Client: What are the two sequences?

Consultant: The target, a DUF1823 domain-containing protein from Cyanophyceae, is: MNCSEIPLQYPSLTWPLSRALLIQILEDRLSDRFVAELIWERLGYQPCADSATAWSAGPQTPQLWRDAFPTAPAVIAQRPAAVQLTRSIAKEHKQLLKQQLDFAGYRIDELYPRRTRRATAVNWLLAWLAQRGDALLAEGPLPQPLDPPLDPVKGHPGDPIVE

The starting nanobody is: QVQLQESGGGLVQAGGSLRLSCAASGNISNIVLRGWYRQAPGKEREFVAGIYLAGSTKYADSVKGRFTISRDNAKNTVYLQMNSLKPEDTAVYYCAVFVPKDWWSKDGETYWGQGTQVTVSS

Computed backbone of the complex, before any changes:
Amino acid sequence: MNCSEIPLQYPSLTWPLSRALLIQILEDRLSDRFVAELIWERLGYQPCADSATAWSAGPQTPQLWRDAFPTAPAVIAQRPAAVQLTRSIAKEHKQLLKQQLDFAGYRIDELYPRRTRRATAVNWLLAWLAQRGDALLAEGPLPQPLDPPLDPVKGHPGDPIVE
Amino acid sequence: QVQLQESGGGLVQAGGSLRLSCAASGNISNIVLRGWYRQAPGKEREFVAGIYLAGSTKYADSVKGRFTISRDNAKNTVYLQMNSLKPEDTAVYYCAVFVPKDWWSKDGETYWGQGTQVTVSS
Repeated sequence: MNCSEIPLQYPSLTWPLSRALLIQILEDRLSDRFVAELIWERLGYQPCADSATAWSAGPQTPQLWRDAFPTAPAVIAQRPAAVQLTRSIAKEHKQLLKQQLDFAGYRIDELYPRRTRRATAVNWLLAWLAQRGDALLAEGPLPQPLDPPLDPVKGHPGDPIVE
Repeated sequence: QVQLQESGGGLVQAGGSLRLSCAASGNISNIVLRGWYRQAPGKEREFVAGIYLAGSTKYADSVKGRFTISRDNAKNTVYLQMNSLKPEDTAVYYCAVFVPKDWWSKDGETYWGQGTQVTVSS
């Protein structure tokens, strides 16, 4: 996938992170693509000029991400990306889901990769705030939520098969 | 299955401003990219600006710094604010949205508006 390299415009965070937004992710009211874009923006990936769907690593993308994923990965569906996302959470931030969202976890008989990886994505976003010294807002602008998917294992229409 | 309704075109003098609007309806939950293209007489249609699901934007070099794409999520509407207009901005402006077969597929469907004429006089 070829992307023209364009100097990074200072990013405008259209969806600031809030407790309400992160709860929508945990309740499966946002697509896997929406969750991925939140992470890609914060990792410094940039949309490609010649593709409607592909993003590429930018100058602010950490080297480990740039080396492993020069094209922005499906962080929920692709196991290597999900593993890298998990490993990128600093040890002192691994409990932020519980600490900041009162998230007690899922029942063990209700676990499947898509669900646990979306929870990891939320923890990563909380860690991103913590590393910057930013507080989690209680409320903020929200997208229109989707109906919960008919089959949560498969996800919303357009979500790829989870590997 | 996506319908697009454009508005806001017209005639404006050089240096002026216009604001285009594009409201989307129908099966809109799978749109990954919303944007604007333009086509001047005798030229190919070219990308102008686009906005992604979580808010990242992209602009053609020819309009960067003069045009701003934005959205109103409650109205499912995308706007193009065009400032410092030049005669070479004269074109039919098309709203477009892309719905991929799946989120990472190159395959999918582009839906187009009917186009709105923008004419910039000297």

Client: And the site?

Consultant: It spans the target's helical surface from Arg33 to Glu41, the stretch from Pro47 to Trp55, and loops carrying Trp15, Leu146 and Pro160. Numbering is sequential along each chain, with no antibody scheme. All structures and binding effects here are model predictions, untested by experiment.

Client: What does S29Y/Y52F/K106D do? Binder Ser29 grazes target Leu146, and Lys106 grazes Thr53. Tyr52 lies against target Pro47, Ala52 and Trp55 and hydrogen-bonds to the Ser51 backbone.

Consultant: This variant is a better predicted binder and becomes the incumbent. Tyr29 rests on Leu146, Phe52 keeps Pro47 and Trp55, and Asp106 hydrogen-bonds to target Ser51, Thr53 and nearby backbone. A carboxylate plausibly suits those donors, though the three changes share the credit.

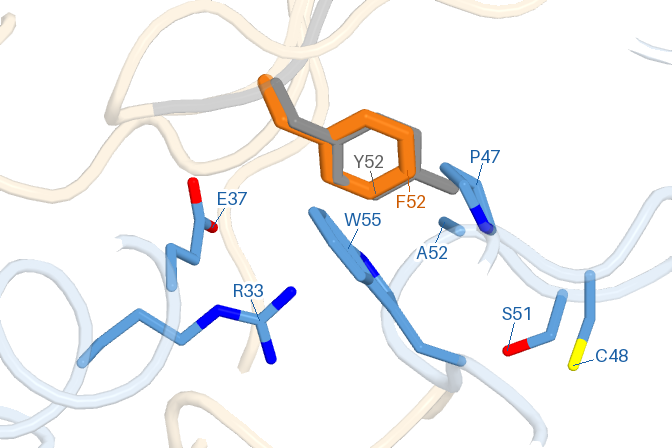
Y52F near target Pro47, Ser51 and Trp55, with the old side chain gray, the new one orange and target residues blue. Dashes in these pictures mark polar contacts in a single prediction; the text follows the consensus of the predictions, so the two can differ.

Client: And S56Y? In CDR2, Ser56 hydrogen-bonds to target Glu41 and sits against Trp55.

Consultant: Predicted binding is much weaker. No reliable pose emerges, probably because a ring cannot fit between those residues.

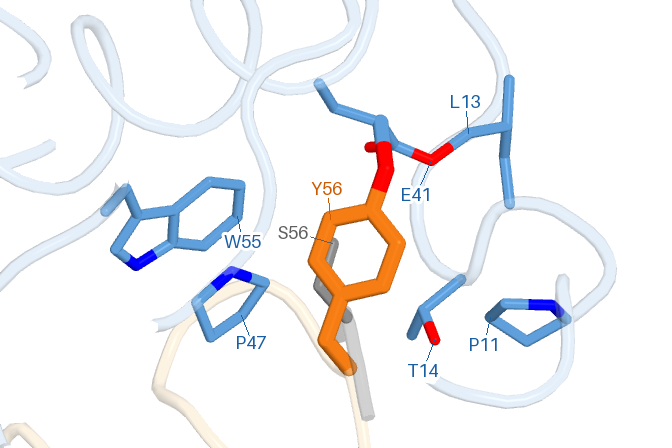
S56Y beside target Glu41 and Trp55.

Client: What about S105N, where the CDR3 serine only brushes target Thr53?

Consultant: It is expected to hurt. The Asn105 backbone hydrogen-bonds to Thr53 and binder Asp106 gains contact with target Ala52, so the contacts don't explain the decline.

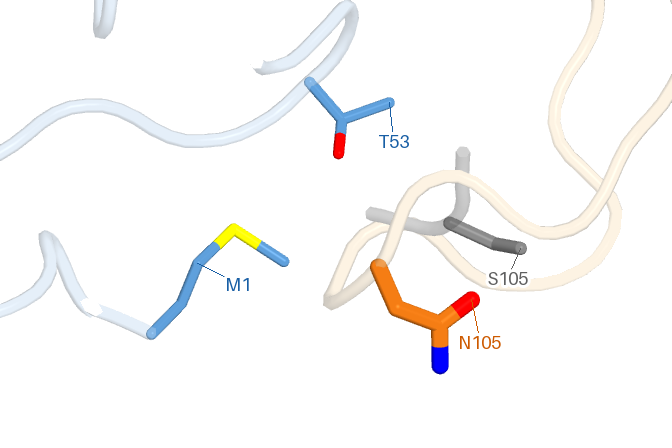
S105N near target Thr53.

Client: How does N30G/S56A fare? Asn30 skims target Pro157, and Ser56 has its Glu41 hydrogen bond.

Consultant: It outperforms in silico, and both changes carry forward. Gly30 has no steady partner, while Ala56 nestles against target Glu41 and Trp55. The serine's bond appears dispensable, but either change could supply the gain.

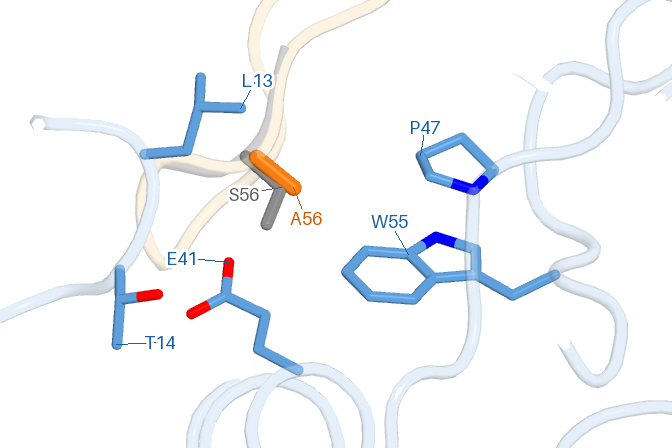
S56A between target Glu41 and Trp55.

Client: Take Y29S/F52L/W104G. Tyr29 meets target Leu146 and Pro157; Phe52 meets Pro47, Ala52 and Trp55; Trp104 meets Arg33, Trp40, Ala74 and Pro160.

Consultant: That is a far poorer predicted binder. Ser29 hardly reaches its partners, Leu52 loses target Ala52, and Gly104 makes only a backbone hydrogen bond to Thr53. Three aromatic side chains vanish together, so no single loss can be blamed.

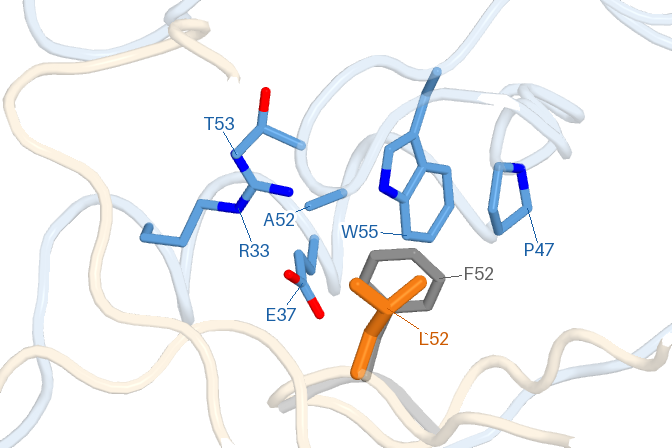
F52L near target Pro47, Ala52 and Trp55.

Client: What of K58F? Lys58 hydrogen-bonds to the backbone of target Cys48 and Ser51.

Consultant: It is predicted to weaken binding. Phe58 just grazes target Pro47, and several contacts elsewhere lapse. Backbone carbonyls likely want a donor, which phenylalanine lacks.

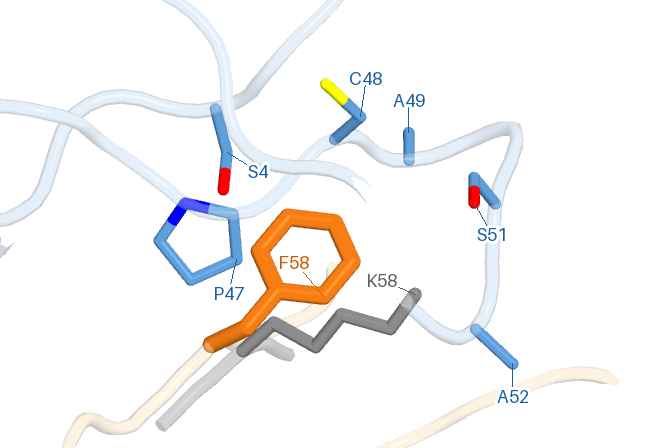
K58F beside target Pro47, Cys48 and Ser51.

Client: And V32I/F52L? Val32 lightly touches target Arg33, Glu37, Ala52 and Thr53, while Phe52 covers Pro47, Ala52 and Trp55.

Consultant: The pair underperforms badly in silico, with no trustworthy pose. Leu52 recurs, hinting that this patch prefers a flat ring, though Ile32 may contribute.

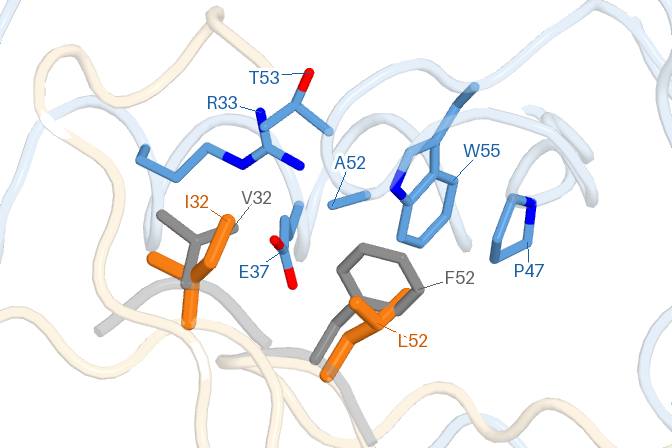
V32I/F52L near target Arg33, Glu37, Pro47 and Trp55.

Client: What happens with L33A? This CDR1 leucine leans on target Ala52.

Consultant: Predicted binding is weaker. Ala33 scarcely reaches that residue, and binder Ala54 loses target Leu38. Leucine's length probably helps fill the space and support the neighbouring loop.

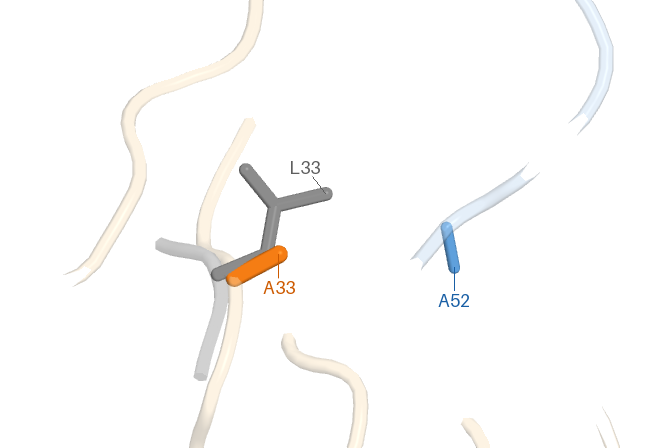
L33A facing target Ala52.

Client: How about L33M/P100L? Leu33 contacts target Ala52, and Pro100 contacts Thr53.

Consultant: The combination is expected to hurt considerably. Both new residues keep those partners, but binder Phe98 loses Thr53 and Trp103 loses a hydrogen bond to target Gly158. Removing proline may loosen CDR3, although methionine's effect isn't separated.

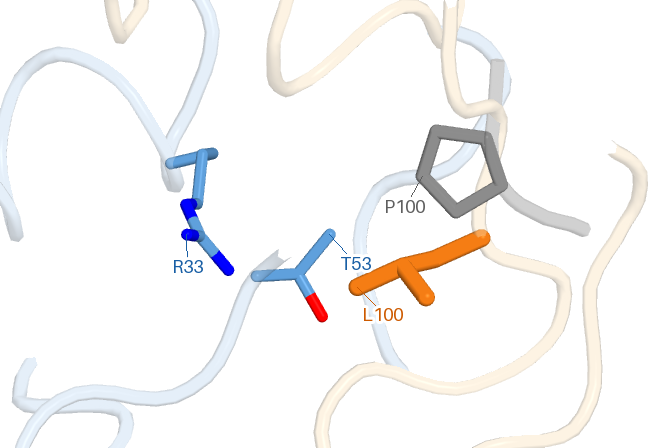
P100L near target Arg33 and Thr53.

Client: Consider G55E/A56I/W104T. Gly55 skirts target Leu13, Trp15 and Glu41; Ala56 touches Glu41 and Trp55; Trp104 spans Arg33, Trp40, Ala74 and Pro160.

Consultant: It is a much poorer predicted binder and finds no dependable placement. Glu55 would bring like charge near target Glu41, and Ile56 would add bulk in a tight spot. Either could be responsible, and Thr104's part is unknown.

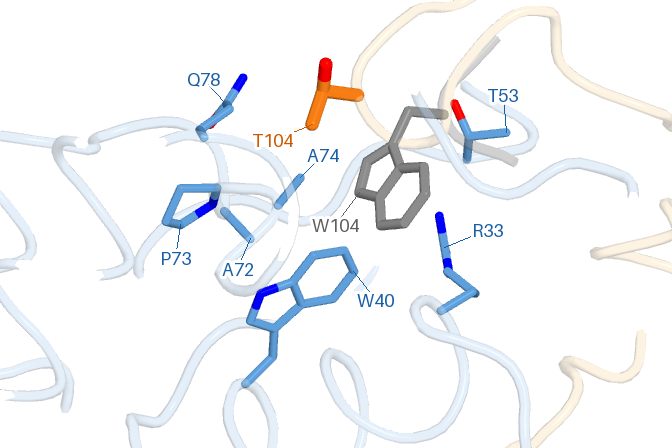
W104T near target Arg33, Trp40 and Ala74.

Client: What about Y29K/Y59I/D106F? Tyr29 lies on target Leu146 and Pro157, Tyr59 on Tyr10, and Asp106 bonds to the Ser51–Thr53 loop.

Consultant: This is predicted to weaken binding sharply, and the complex is too uncertain to read. Phenylalanine cannot replace Asp106's hydrogen bonds, a plausible cause, but both tyrosines also go.

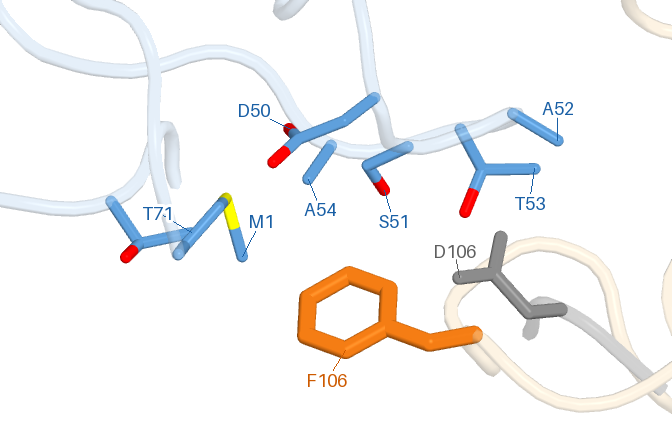
D106F beside target Ser51, Ala52 and Thr53.

Client: And Y29L alone, at that contact with target Leu146 and Pro157?

Consultant: Predicted binding is about level, so Tyr29 stays. Leu29 touches both only faintly, binder Trp103 gains a hydrogen bond to the Pro157 backbone, and binder Asn76 loses one to target Gln144. The ring seems optional here.

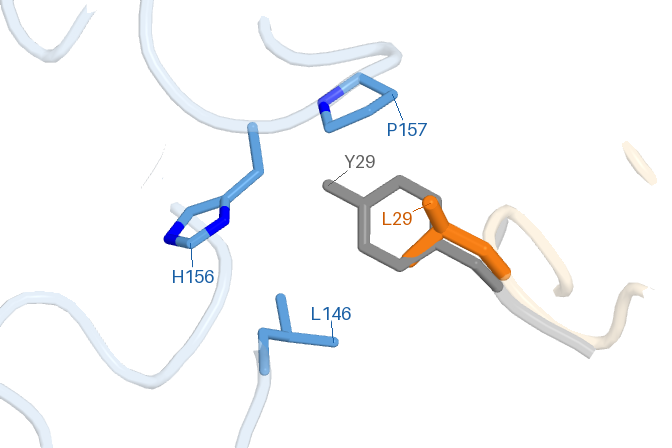
Y29L near target Leu146 and Pro157.

Client: What does A54K/G55F/W103N do? Ala54 sits among target Trp15, Phe34, Glu37 and Leu38, with Gly55 near Leu13, Trp15 and Glu41. Trp103 contacts and hydrogen-bonds to target Arg33, Gly158 and Asp159.

Consultant: It underperforms heavily in silico, without a credible pose. Crowding the CDR2 turn and stripping Trp103's broad surface are both possible explanations.

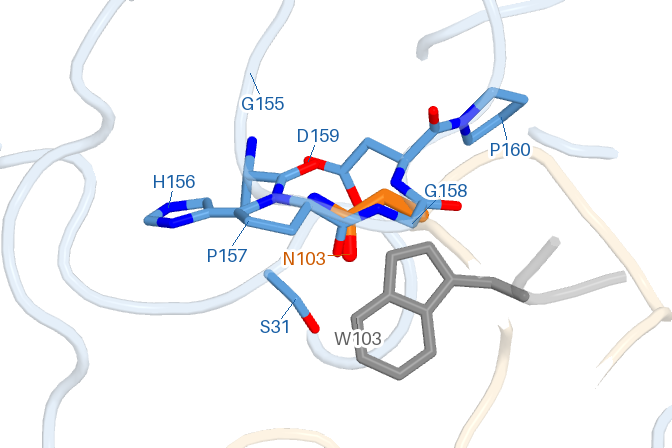
W103N overlaid on the incumbent's pose, near target Ser31, Gly158 and Asp159.

Client: How does Y29F/V32L/L53V compare? Tyr29 touches target Leu146 and Pro157, and Val32 grazes Arg33 and Thr53, among others. Leu53 lies against Arg33 and Phe34, its backbone bonded to Glu37.

Consultant: It is a poorer predicted binder. Phe29 meets target Gln144 and Leu146, and Leu32 presses on Arg33 and Thr53. Val53 keeps Phe34 and Glu37 but loses Arg33, while binder Leu33 loses target Ala52. The loops may sit less snugly, with no one change singled out.

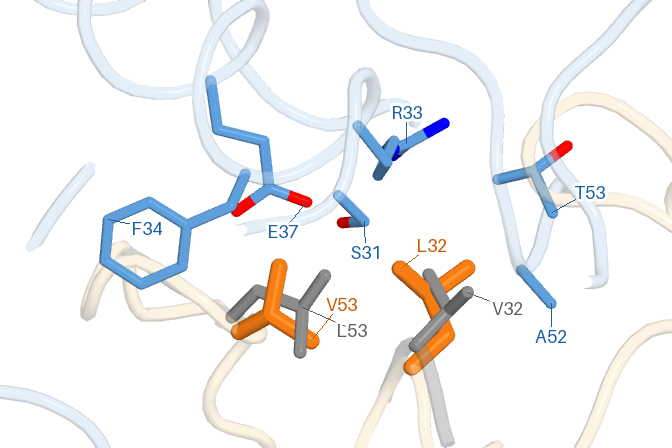
V32L/L53V near target Arg33, Phe34, Glu37 and Thr53.

Client: And Y59H/F98D? Tyr59 rests against target Tyr10, and Phe98 against Ala52 and Thr53.

Consultant: Predicted binding is far weaker, with no convincing arrangement. Burying a charge against those methyl groups could be costly, though His59 may matter too.

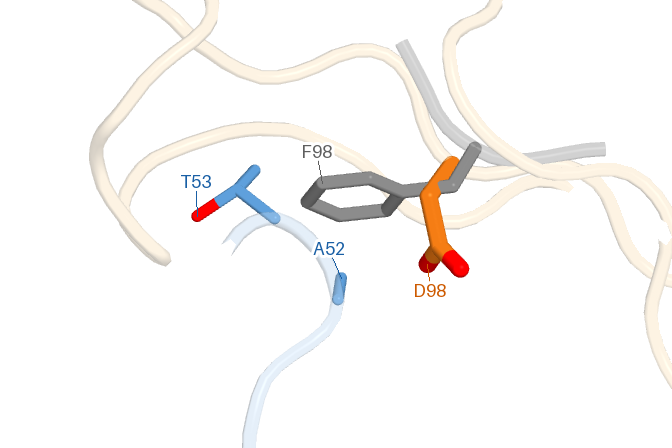
F98D facing target Ala52 and Thr53.

Client: What of A54F? The alanine lies among target Trp15, Phe34 and Leu38, its backbone hydrogen-bonded to Glu37.

Consultant: It is expected to hurt severely, and no reliable pose results. The pocket is largely hydrophobic but apparently has room for little beyond a methyl group, consistent with the Lys54 variant.

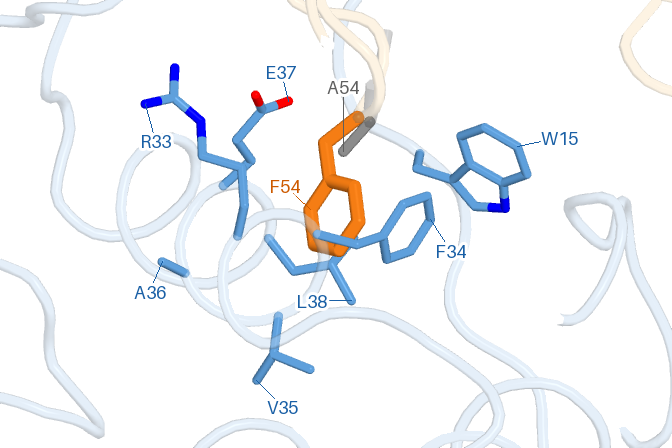
A54F overlaid on the incumbent's pose, among target Trp15, Phe34, Glu37 and Leu38.

Client: What about W104D? Trp104 contacts target Arg33, Trp40, Ala74 and Pro160.

Consultant: It is predicted to strengthen binding and becomes the incumbent. The Asp104 backbone hydrogen-bonds to target Thr53. Binder Trp103 gains Pro73, giving up its packing against Arg33 and a bond to Gly158. CDR3 may settle differently with one tryptophan, so the earlier Gly104 and Thr104 variants may owe their declines to their other changes.

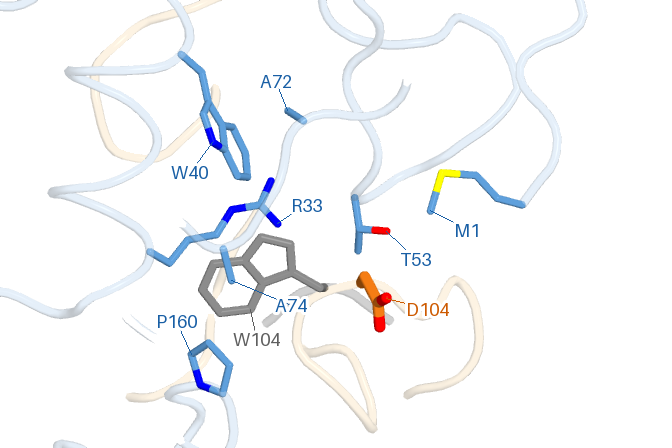
W104D near target Arg33, Trp40 and Thr53.

Client: And F98N, where the ring covers target Ala52 and Thr53?

Consultant: It underperforms in silico. Asn98 keeps only Thr53. Despite some new contacts elsewhere, binder Asp104 loses its bond to Thr53, and Tyr29 loses one to target Asp147. As the Asp98 variant suggests, this spot probably prefers a nonpolar side chain.

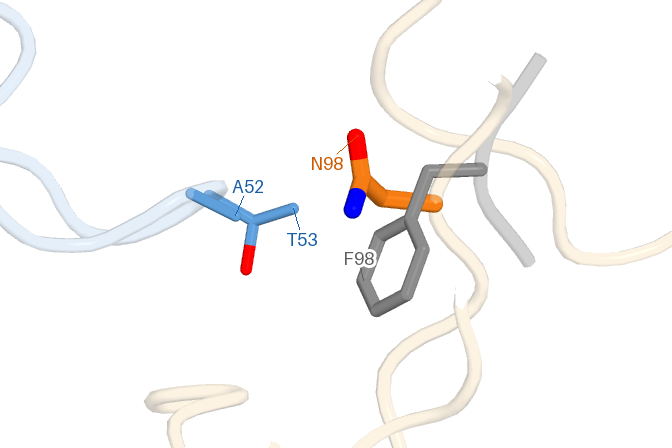
F98N facing target Ala52 and Thr53.

Client: Which design comes out best?

Consultant: The one carrying S29Y/N30G/Y52F/S56A/W104D/K106D. It is a far better predicted binder than the start, and its interface is modelled with confidence.

Its sequence is: QVQLQESGGGLVQAGGSLRLSCAASGNIYGIVLRGWYRQAPGKEREFVAGIFLAGATKYADSVKGRFTISRDNAKNTVYLQMNSLKPEDTAVYYCAVFVPKDWDSDDGETYWGQGTQVTVSS

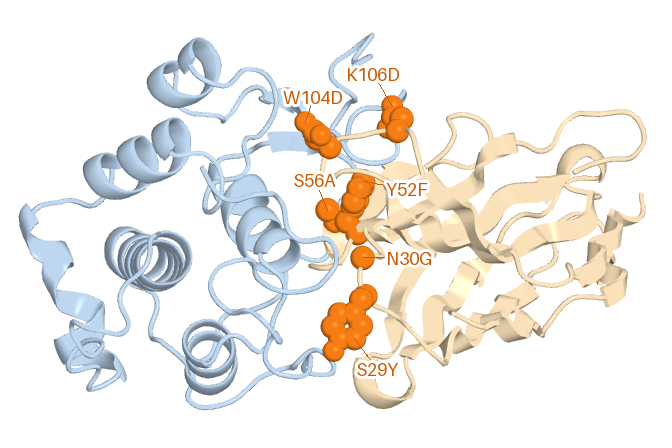
The whole final complex, with the target pale blue, the binder pale orange and side chains that differ from the start as orange spheres.

Client: So what does this target want from a binder?

Consultant: The predictions favor a close-fitting CDR2. Binder Leu53 and Ala54 lie against target Phe34 and bond to Glu37 through their backbones. Positions 54 and 56 need small side chains, and probably 55 does too. Position 52 appears to want an aromatic ring over target Pro47 and Trp55, and 58 a donor such as lysine for the Cys48 and Ser51 backbone.

Around target Ala52 and Thr53, they favor nonpolar Leu33 and Phe98, with Asp106 accepting hydrogen bonds from that loop. Binder Trp103 covers target Trp40, Pro73, Ala74 and Pro160, while aspartate is preferred to tryptophan at 104. Position 29 accepts tyrosine or leucine.

Avoid bulk at 54 and 56, alanine at 33, phenylalanine at 58, polar residues at 98 and asparagine at 105. Be cautious about leucine at 52 or replacing Pro100, Trp103 or Asp106, though that evidence comes only from combined changes.